Mutating a minibinder against a VOC domain-containing protein

The target was a VOC domain-containing protein from Pseudomonadota.

Target sequence: MPVKIDALDHLVINVADVDRTTDWYQKVLGMTLQVSDPGPGRAKRTSLLFGNQKINVRPKDADKVDWFTADHVMAGSDDLCFLTGSTPDEVVAHLQALGIAIEEGPVDKQGARGTLRSVYCRDPDGSLIEISSYQG

Starting binder: GYSISRILLDEKSAALAKAMSSKTPLPVKGVDEENNLNIAAVFRKLEDGIFSATLTVFEADKDKFLATKEATLAYDEEDGAREIN

Folding the sequences together gives this model.
Amino acid sequence: MPVKIDALDHLVINVADVDRTTDWYQKVLGMTLQVSDPGPGRAKRTSLLFGNQKINVRPKDADKVDWFTADHVMAGSDDLCFLTGSTPDEVVAHLQALGIAIEEGPVDKQGARGTLRSVYCRDPDGSLIEISSYQG
Amino acid sequence: GYSISRILLDEKSAALAKAMSSKTPLPVKGVDEENNLNIAAVFRKLEDGIFSATLTVFEADKDKFLATKEATLAYDEEDGAREIN
């Protein structure tokens, strides 16, 4: 049978500061922190859960032999779009209450299933974060 | 611990009065100096005198995430705000 991909299960982001990143993603995007401690001699593994997906948070300076990743490791190099059930106006108010600068939006953008209404900001490393809804 | 509902009710007059007059979600920043907390709140009018509130609570000095709380509030200018489920 031919190989067919059904979904993105998870991704890895390489970050300058794991705690700063996980605090930001929890407070701004409502993700759930999960920490796995594999015991002595093994680095703790940190994940952010949302929907049916997760983000694994990798320290950019982690040893690539022990914890291999993309060839080009750079904090702030991600460009991610997340879907929310919140309205675009609720997203704007949320970011304003948190003191997070809005780089652009609300604005219409093309998503995988049609037009999104999107609000853009930056995470702590400067990765571009698009917070979007269909029917916004 | 901290009381998210008490902090909301202590901010009752100005923030909720603005939320009552607007369909636009109202961002409010709160500080609880006694407990060293910052609170980011968003109020949204559901109907006359009824609001939704979403709070994000974090440590003031470290910017560390502590909690998110959602509540529905009833507001009367004479009696102020109270949380309803």

All structures and binding outcomes here were computed, and none was measured.

The first mutant carried Lys29→Arg on the binder's second strand, and its predicted engagement of the target stayed about the same. Lysine had rested against target Ala97. Arginine kept that contact and added hydrogen bonding to the backbone of target Ala97 and Leu98. Hydrogen bonds near solvent often just replace bonds to water, which may be why they brought no clear gain. The starting design remained the running best.

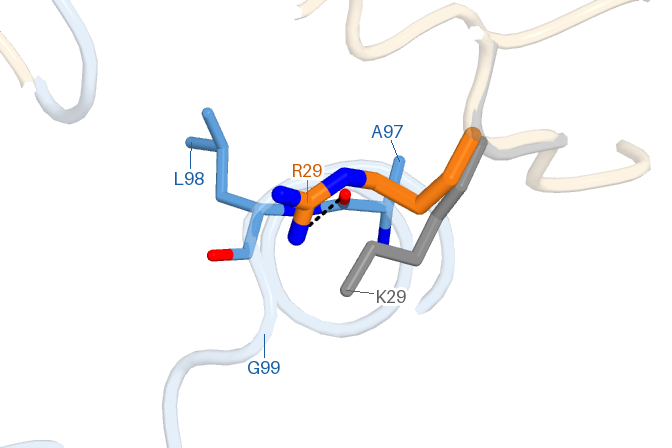
Binder Lys29→Arg, with the old side chain in gray, the new one in orange, and target Ala97, Leu98 and Gly99 in blue. Each close-up shows one of several predicted models, with close polar atoms joined by dashes; a bond that most other predictions lack is treated as absent in the text.

With Asp63→Thr, in a binder loop, the modelled association deteriorated sharply. Aspartate had formed a salt bridge with target Lys27, whereas the threonine mutant could not be placed on the target with any confidence. Threonine is neutral and branches close to the backbone, so the lost charge pairing or an altered loop shape could have been responsible. Asp63 was kept.

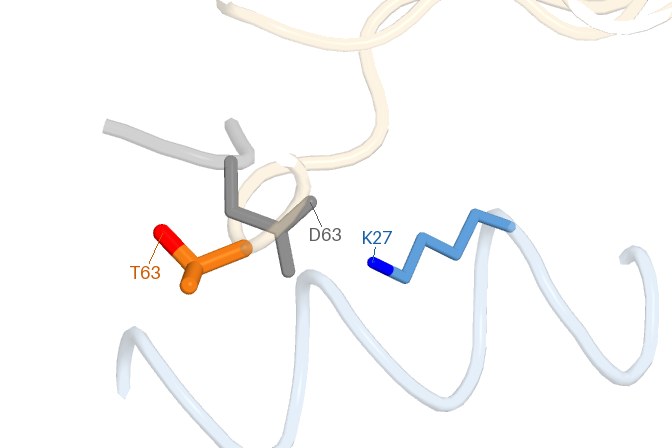
Binder Asp63→Thr overlaid on the earlier pose, beside target Lys27.

Once Phe58→Leu was made on the binder's fourth strand, the target was predicted to be held much more tightly. Phenylalanine had lain against target Leu98, while leucine leaned on target Lys27 instead. Elsewhere, binder Asp63 gained a backbone hydrogen bond to that lysine, and binder Lys64 lost its contact with target Asp23. The hydrocarbon stem of a lysine is a reasonable partner for leucine, and the smaller side chain may have let the nearby loop settle better. This mutant became the running best.

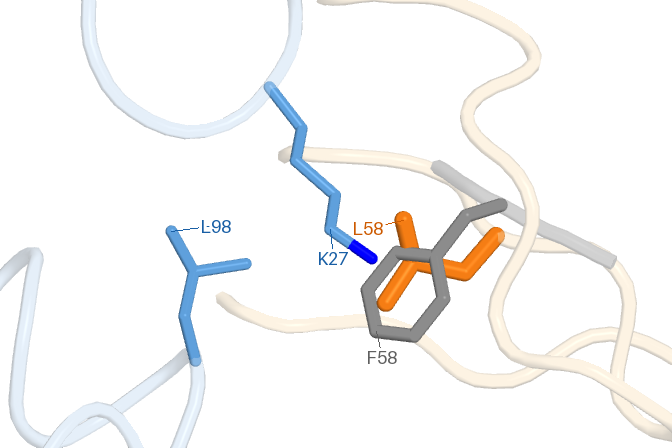
Binder Phe58→Leu with target Lys27 and Leu98.

Computed engagement of the target by the Ala41→Ser mutant, altered on the third strand, was essentially unchanged. Alanine had only grazed target Ala97, and serine did the same. Side chains alternate between the faces of a strand, so with binder Ala40 and Val42 facing the target, this one probably pointed away. The mutation was not carried forward.

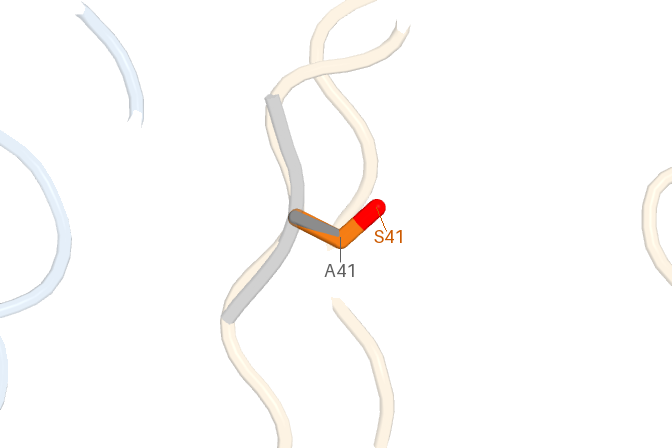
Binder Ala41→Ser, with no target residue near enough to draw.

With Ala40→Ile, next door on the same strand, the predicted association became far worse. Alanine had sat against Ala97 and Leu98 on a target helix, and with isoleucine no reliable binding arrangement emerged. Those target residues are hydrophobic, but the space beside them probably had room for little more than a methyl group. The running best kept its alanine.

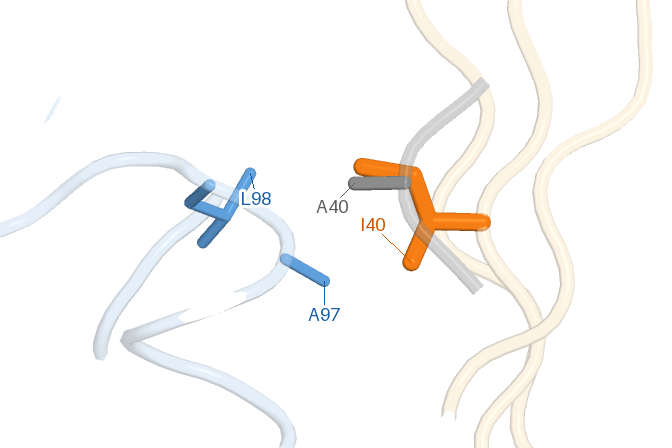
Binder Ala40→Ile with target Ala97 and Leu98.

When Pro25→Lys was placed in a binder loop, the expected hold on the target was much weaker. Proline had nestled against target Asp89 and Glu90. A lysine near these acidic residues looked attractive on paper, yet the mutant's position on the target became uncertain. Proline's compact ring and restricted backbone may have mattered more than any charge pairing on offer, and Pro25 stayed.

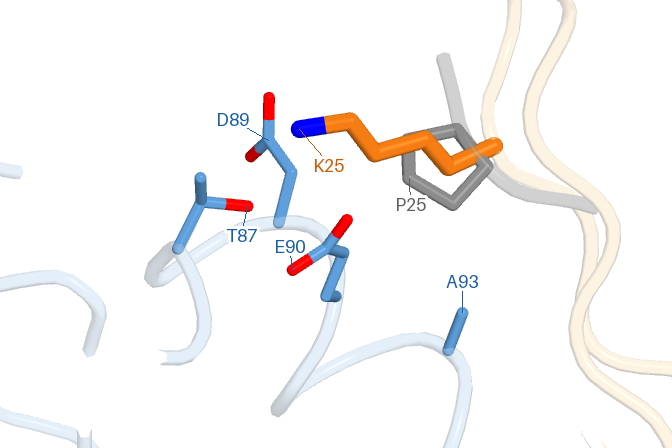
Binder Pro25→Lys overlaid on the earlier pose, with target Thr87, Asp89, Glu90 and Ala93.

Modelled engagement by the Phe65→His mutant, changed in a binder loop, waned drastically. Phenylalanine had pressed against target Gln26 and Lys27 and made a backbone hydrogen bond to target Asp23. Histidine yielded no trustworthy complex. Its ring is smaller and more polar, and was presumably a poorer cover for the hydrocarbon parts of those target side chains. The mutation was dropped.

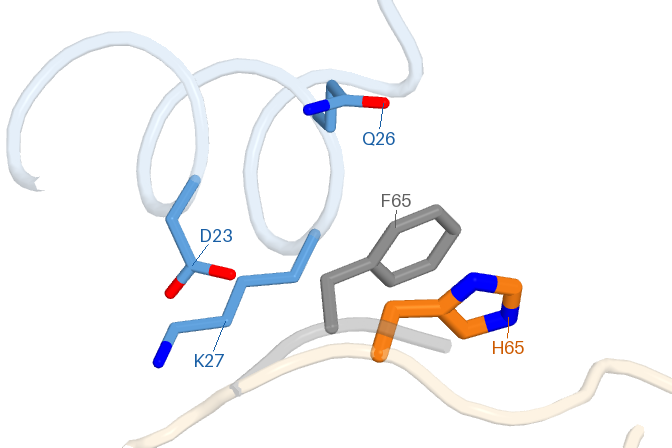
Binder Phe65→His overlaid on the earlier pose, with target Asp23, Gln26 and Lys27.

With Phe65→Leu at the same position, the computed association deteriorated severely. In place of phenylalanine's contacts with target Asp23, Gln26 and Lys27, there was no dependable docking to inspect. Histidine had preserved a ring and leucine preserved hydrophobicity, so the pair suggested that this patch needed both in a large, flat side chain. Phe65 was retained.

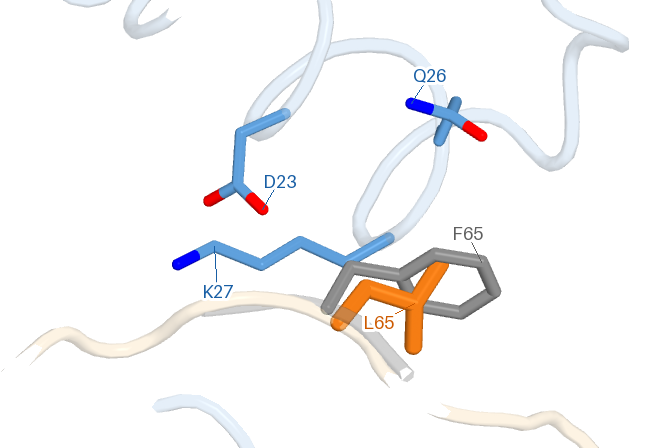
Binder Phe65→Leu overlaid on the earlier pose, with target Asp23, Gln26 and Lys27.

After Ala17→Val in the binder's first helix, the target was predicted to be held more tightly. Neither residue made a lasting contact with the target, so the contacts did not explain the gain. Valine may have improved the binder's internal packing, though that was only a guess. This mutant, carrying both Leu58 and Val17, became the running best.

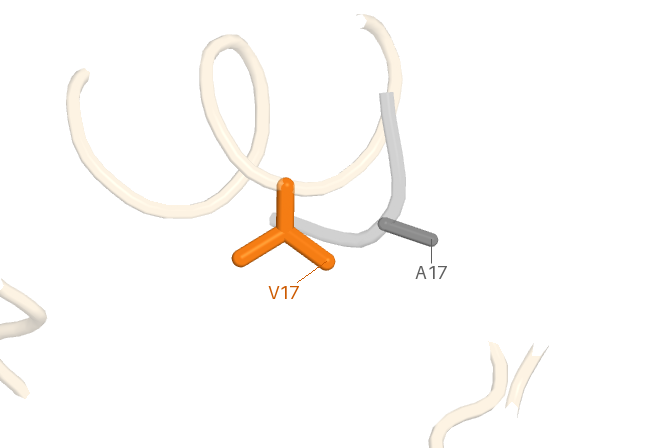
Binder Ala17→Val, with the old binder overlaid on the new pose and no target residue near enough to draw.

Predicted engagement by the Lys29→Ser mutant, altered on the second strand, fell steeply. In the running best, lysine only brushed target Ala97. Serine had no consistent contact at all, and the binder shifted on the target. Since arginine had been tolerated earlier, length or positive charge may have mattered more here than the light contact implied. Lys29 stayed.

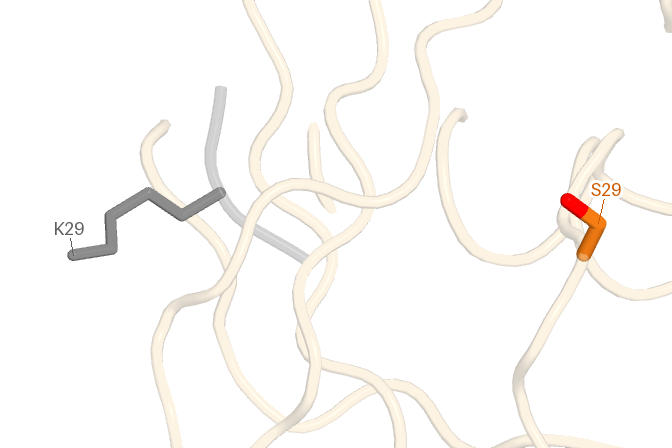
Binder Lys29→Ser, with the old binder overlaid on the new pose and no target residue near enough to draw.

With Val42→Leu on the binder's third strand, the modelled association worsened greatly. Valine had fitted against target Ala93 and His94, while leucine left the binding mode unresolved. Leucine reaches farther and favors strands less than valine does, so it may have crowded the target helix or unsettled the sheet. Val42 was kept.

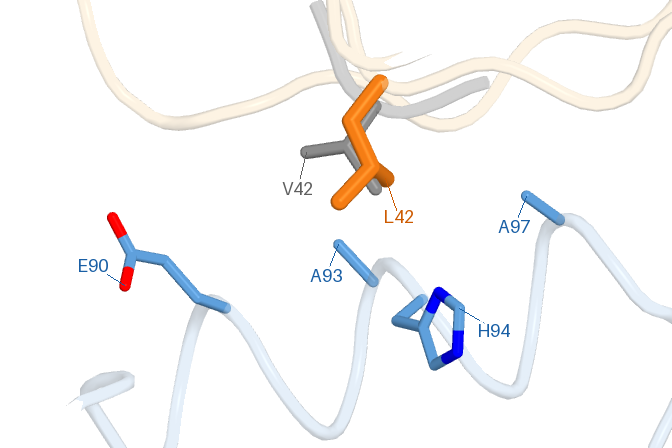
Binder Val42→Leu with target Glu90, Ala93, His94 and Ala97.

When Leu26→Ala was made on the binder's second strand, the computed grip on the target was far weaker. Leucine had made only glancing contact with target Ala93, yet the alanine mutant had no convincing placement. So light a contact hardly explained the loss, and leucine may instead have braced the segment bearing binder Pro25 and Pro27. The running best did not change.

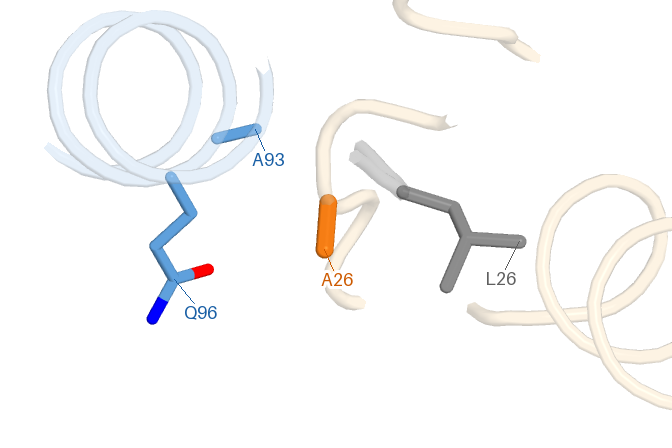
Binder Leu26→Ala overlaid on the earlier pose, with target Ala93 and Gln96.

Expected engagement by the Ala40→Leu mutant, changed on the third strand, dropped a long way. Leucine still lay against target Ala97 and Leu98, just as alanine had. Touching the same partners did not guarantee the same fit, and the extra bulk may have strained the close approach of sheet and helix. The mutation was set aside.

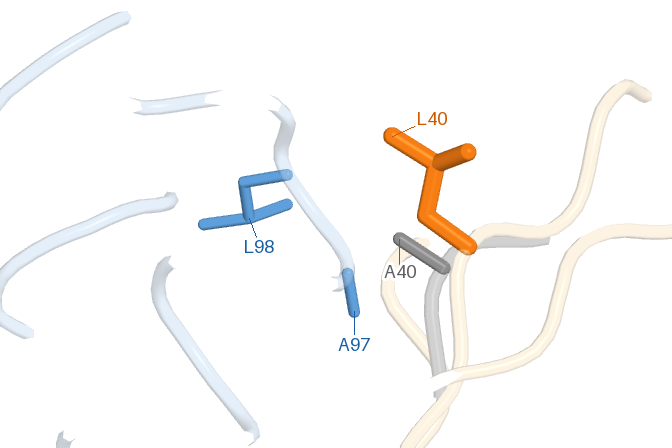
Binder Ala40→Leu with target Ala97 and Leu98.

With Ala40→Val, the predicted association deteriorated heavily. Valine also preserved the contacts with target Ala97 and Leu98, and it was a smaller step up from alanine than isoleucine or leucine. That all three fared so poorly, whatever their branching, pointed to a tight size limit. Ala40 remained in the running best.

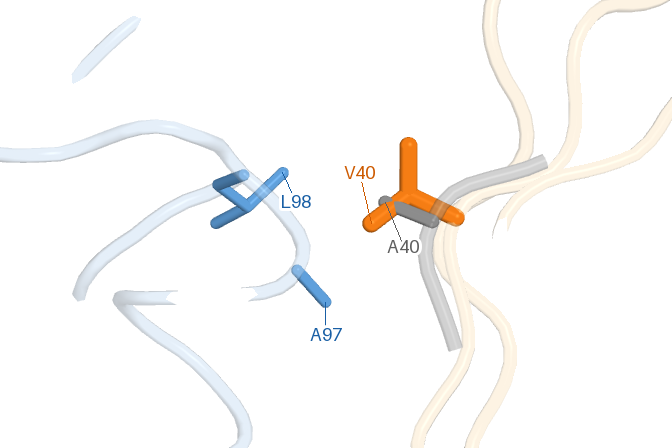
Binder Ala40→Val with target Ala97 and Leu98.

Once Ser21→Leu was introduced in a binder loop, the target was expected to be held much more weakly. Serine had no persistent contact with the target, but the leucine mutant could not be docked reliably. The contacts offered no explanation, although a small polar residue may have suited the shape of the loop. Ser21 was retained.

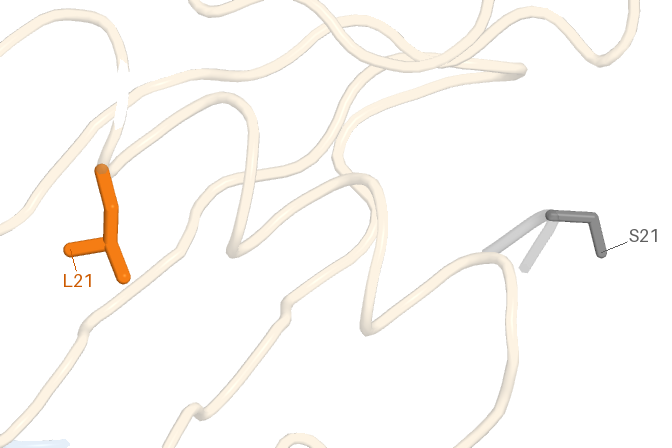
Binder Ser21→Leu overlaid on the earlier pose, with no target residue near enough to draw.

Modelled engagement by the Pro27→Tyr mutant, altered on the second strand, waned sharply. Proline had tucked against target Ala93, Gln96 and Ala97, and tyrosine gave no well-defined complex. Alanines on a helix face allow a partner to come very close, which likely suited the compact proline better than a long aromatic side chain. Pro27 stayed.

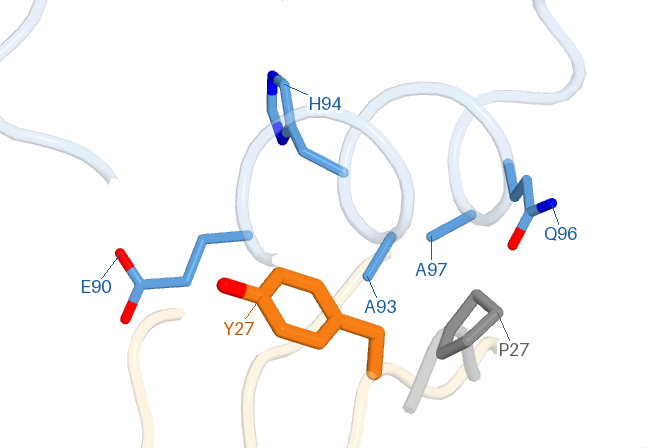
Binder Pro27→Tyr with target Glu90, Ala93, His94, Gln96 and Ala97.

With Pro25→Tyr, in the loop before that strand, the computed association became far poorer. Proline's fit against target Asp89 and Glu90 gave way to an uncertain placement of the whole binder. Both a charged and an aromatic replacement had now fared badly, which suggested that proline's small size or stiffness was what counted. The mutation was discarded.

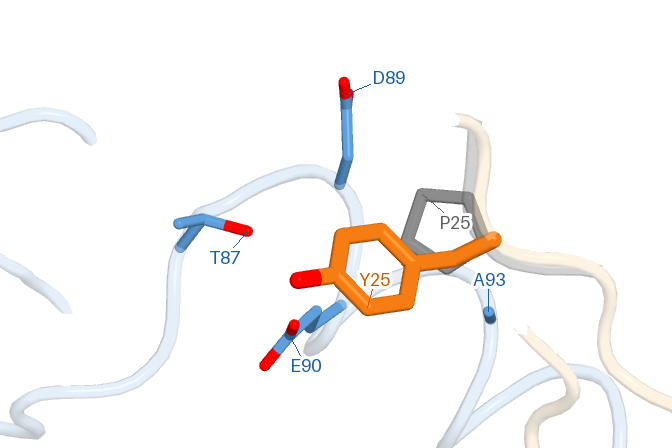
Binder Pro25→Tyr overlaid on the earlier pose, with target Thr87, Asp89, Glu90 and Ala93.

After Leu26→Lys on the binder's second strand, the predicted hold on the target was much looser. Leucine had only skimmed target Ala93, and with lysine the bound arrangement was in doubt. Alanine had removed bulk and lysine introduced charge, so both outcomes were consistent with a hydrophobic supporting role within the binder. Leu26 was kept.

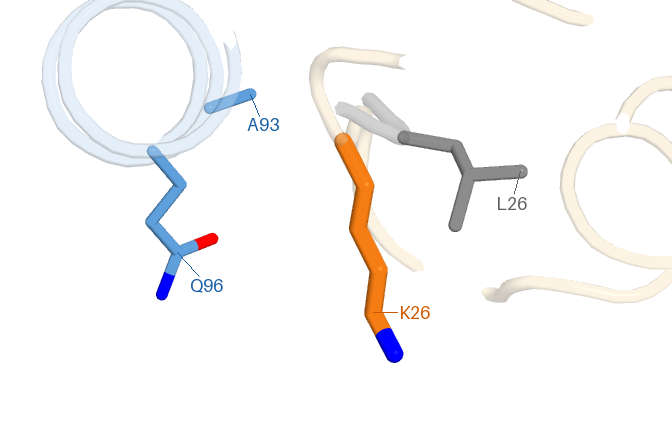
Binder Leu26→Lys overlaid on the earlier pose, with target Ala93 and Gln96.

The best design overall combined Phe58→Leu with Ala17→Val. It was predicted to bind far better than the starting design, and its interface was modelled with confidence.

Final binder: GYSISRILLDEKSAALVKAMSSKTPLPVKGVDEENNLNIAAVFRKLEDGIFSATLTVLEADKDKFLATKEATLAYDEEDGAREIN

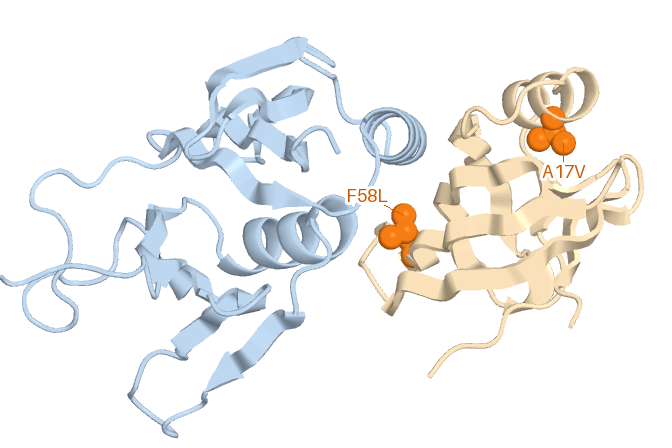
The whole final complex, with the target in pale blue, the binder in pale orange, and the changed side chains, Val17 and Leu58, as orange spheres.

Taken together, the predictions favored compact binder side chains along the helical stretch from target Asp89 to Leu98. Binder Pro25 met target Asp89 and Glu90, and binder Pro27 met target Ala93, Gln96 and Ala97. Binder Val42 covered target Ala93 and His94, while the very small binder Ala40 sat against target Ala97 and Leu98. Binder Arg44 added a salt bridge to target Glu90 and binder Thr56 touched target Leu98, although neither position was varied.

Around target Asp23, Gln26 and Lys27, the predictions favored a large nonpolar ring at binder position 65, aspartate over threonine at 63, and leucine over phenylalanine at 58, even though Leu58 was not among the main contacts in the final complex. At binder positions with little or no target contact, they preferred valine at 17, serine at 21, leucine at 26 and a long, positively charged residue at 29. The mutations to avoid, as modelled, were enlarging Ala40 or Val42, replacing either interface proline with something bulky, giving up Phe65 or Asp63, and altering those supporting residues on the assumption that little contact meant little importance.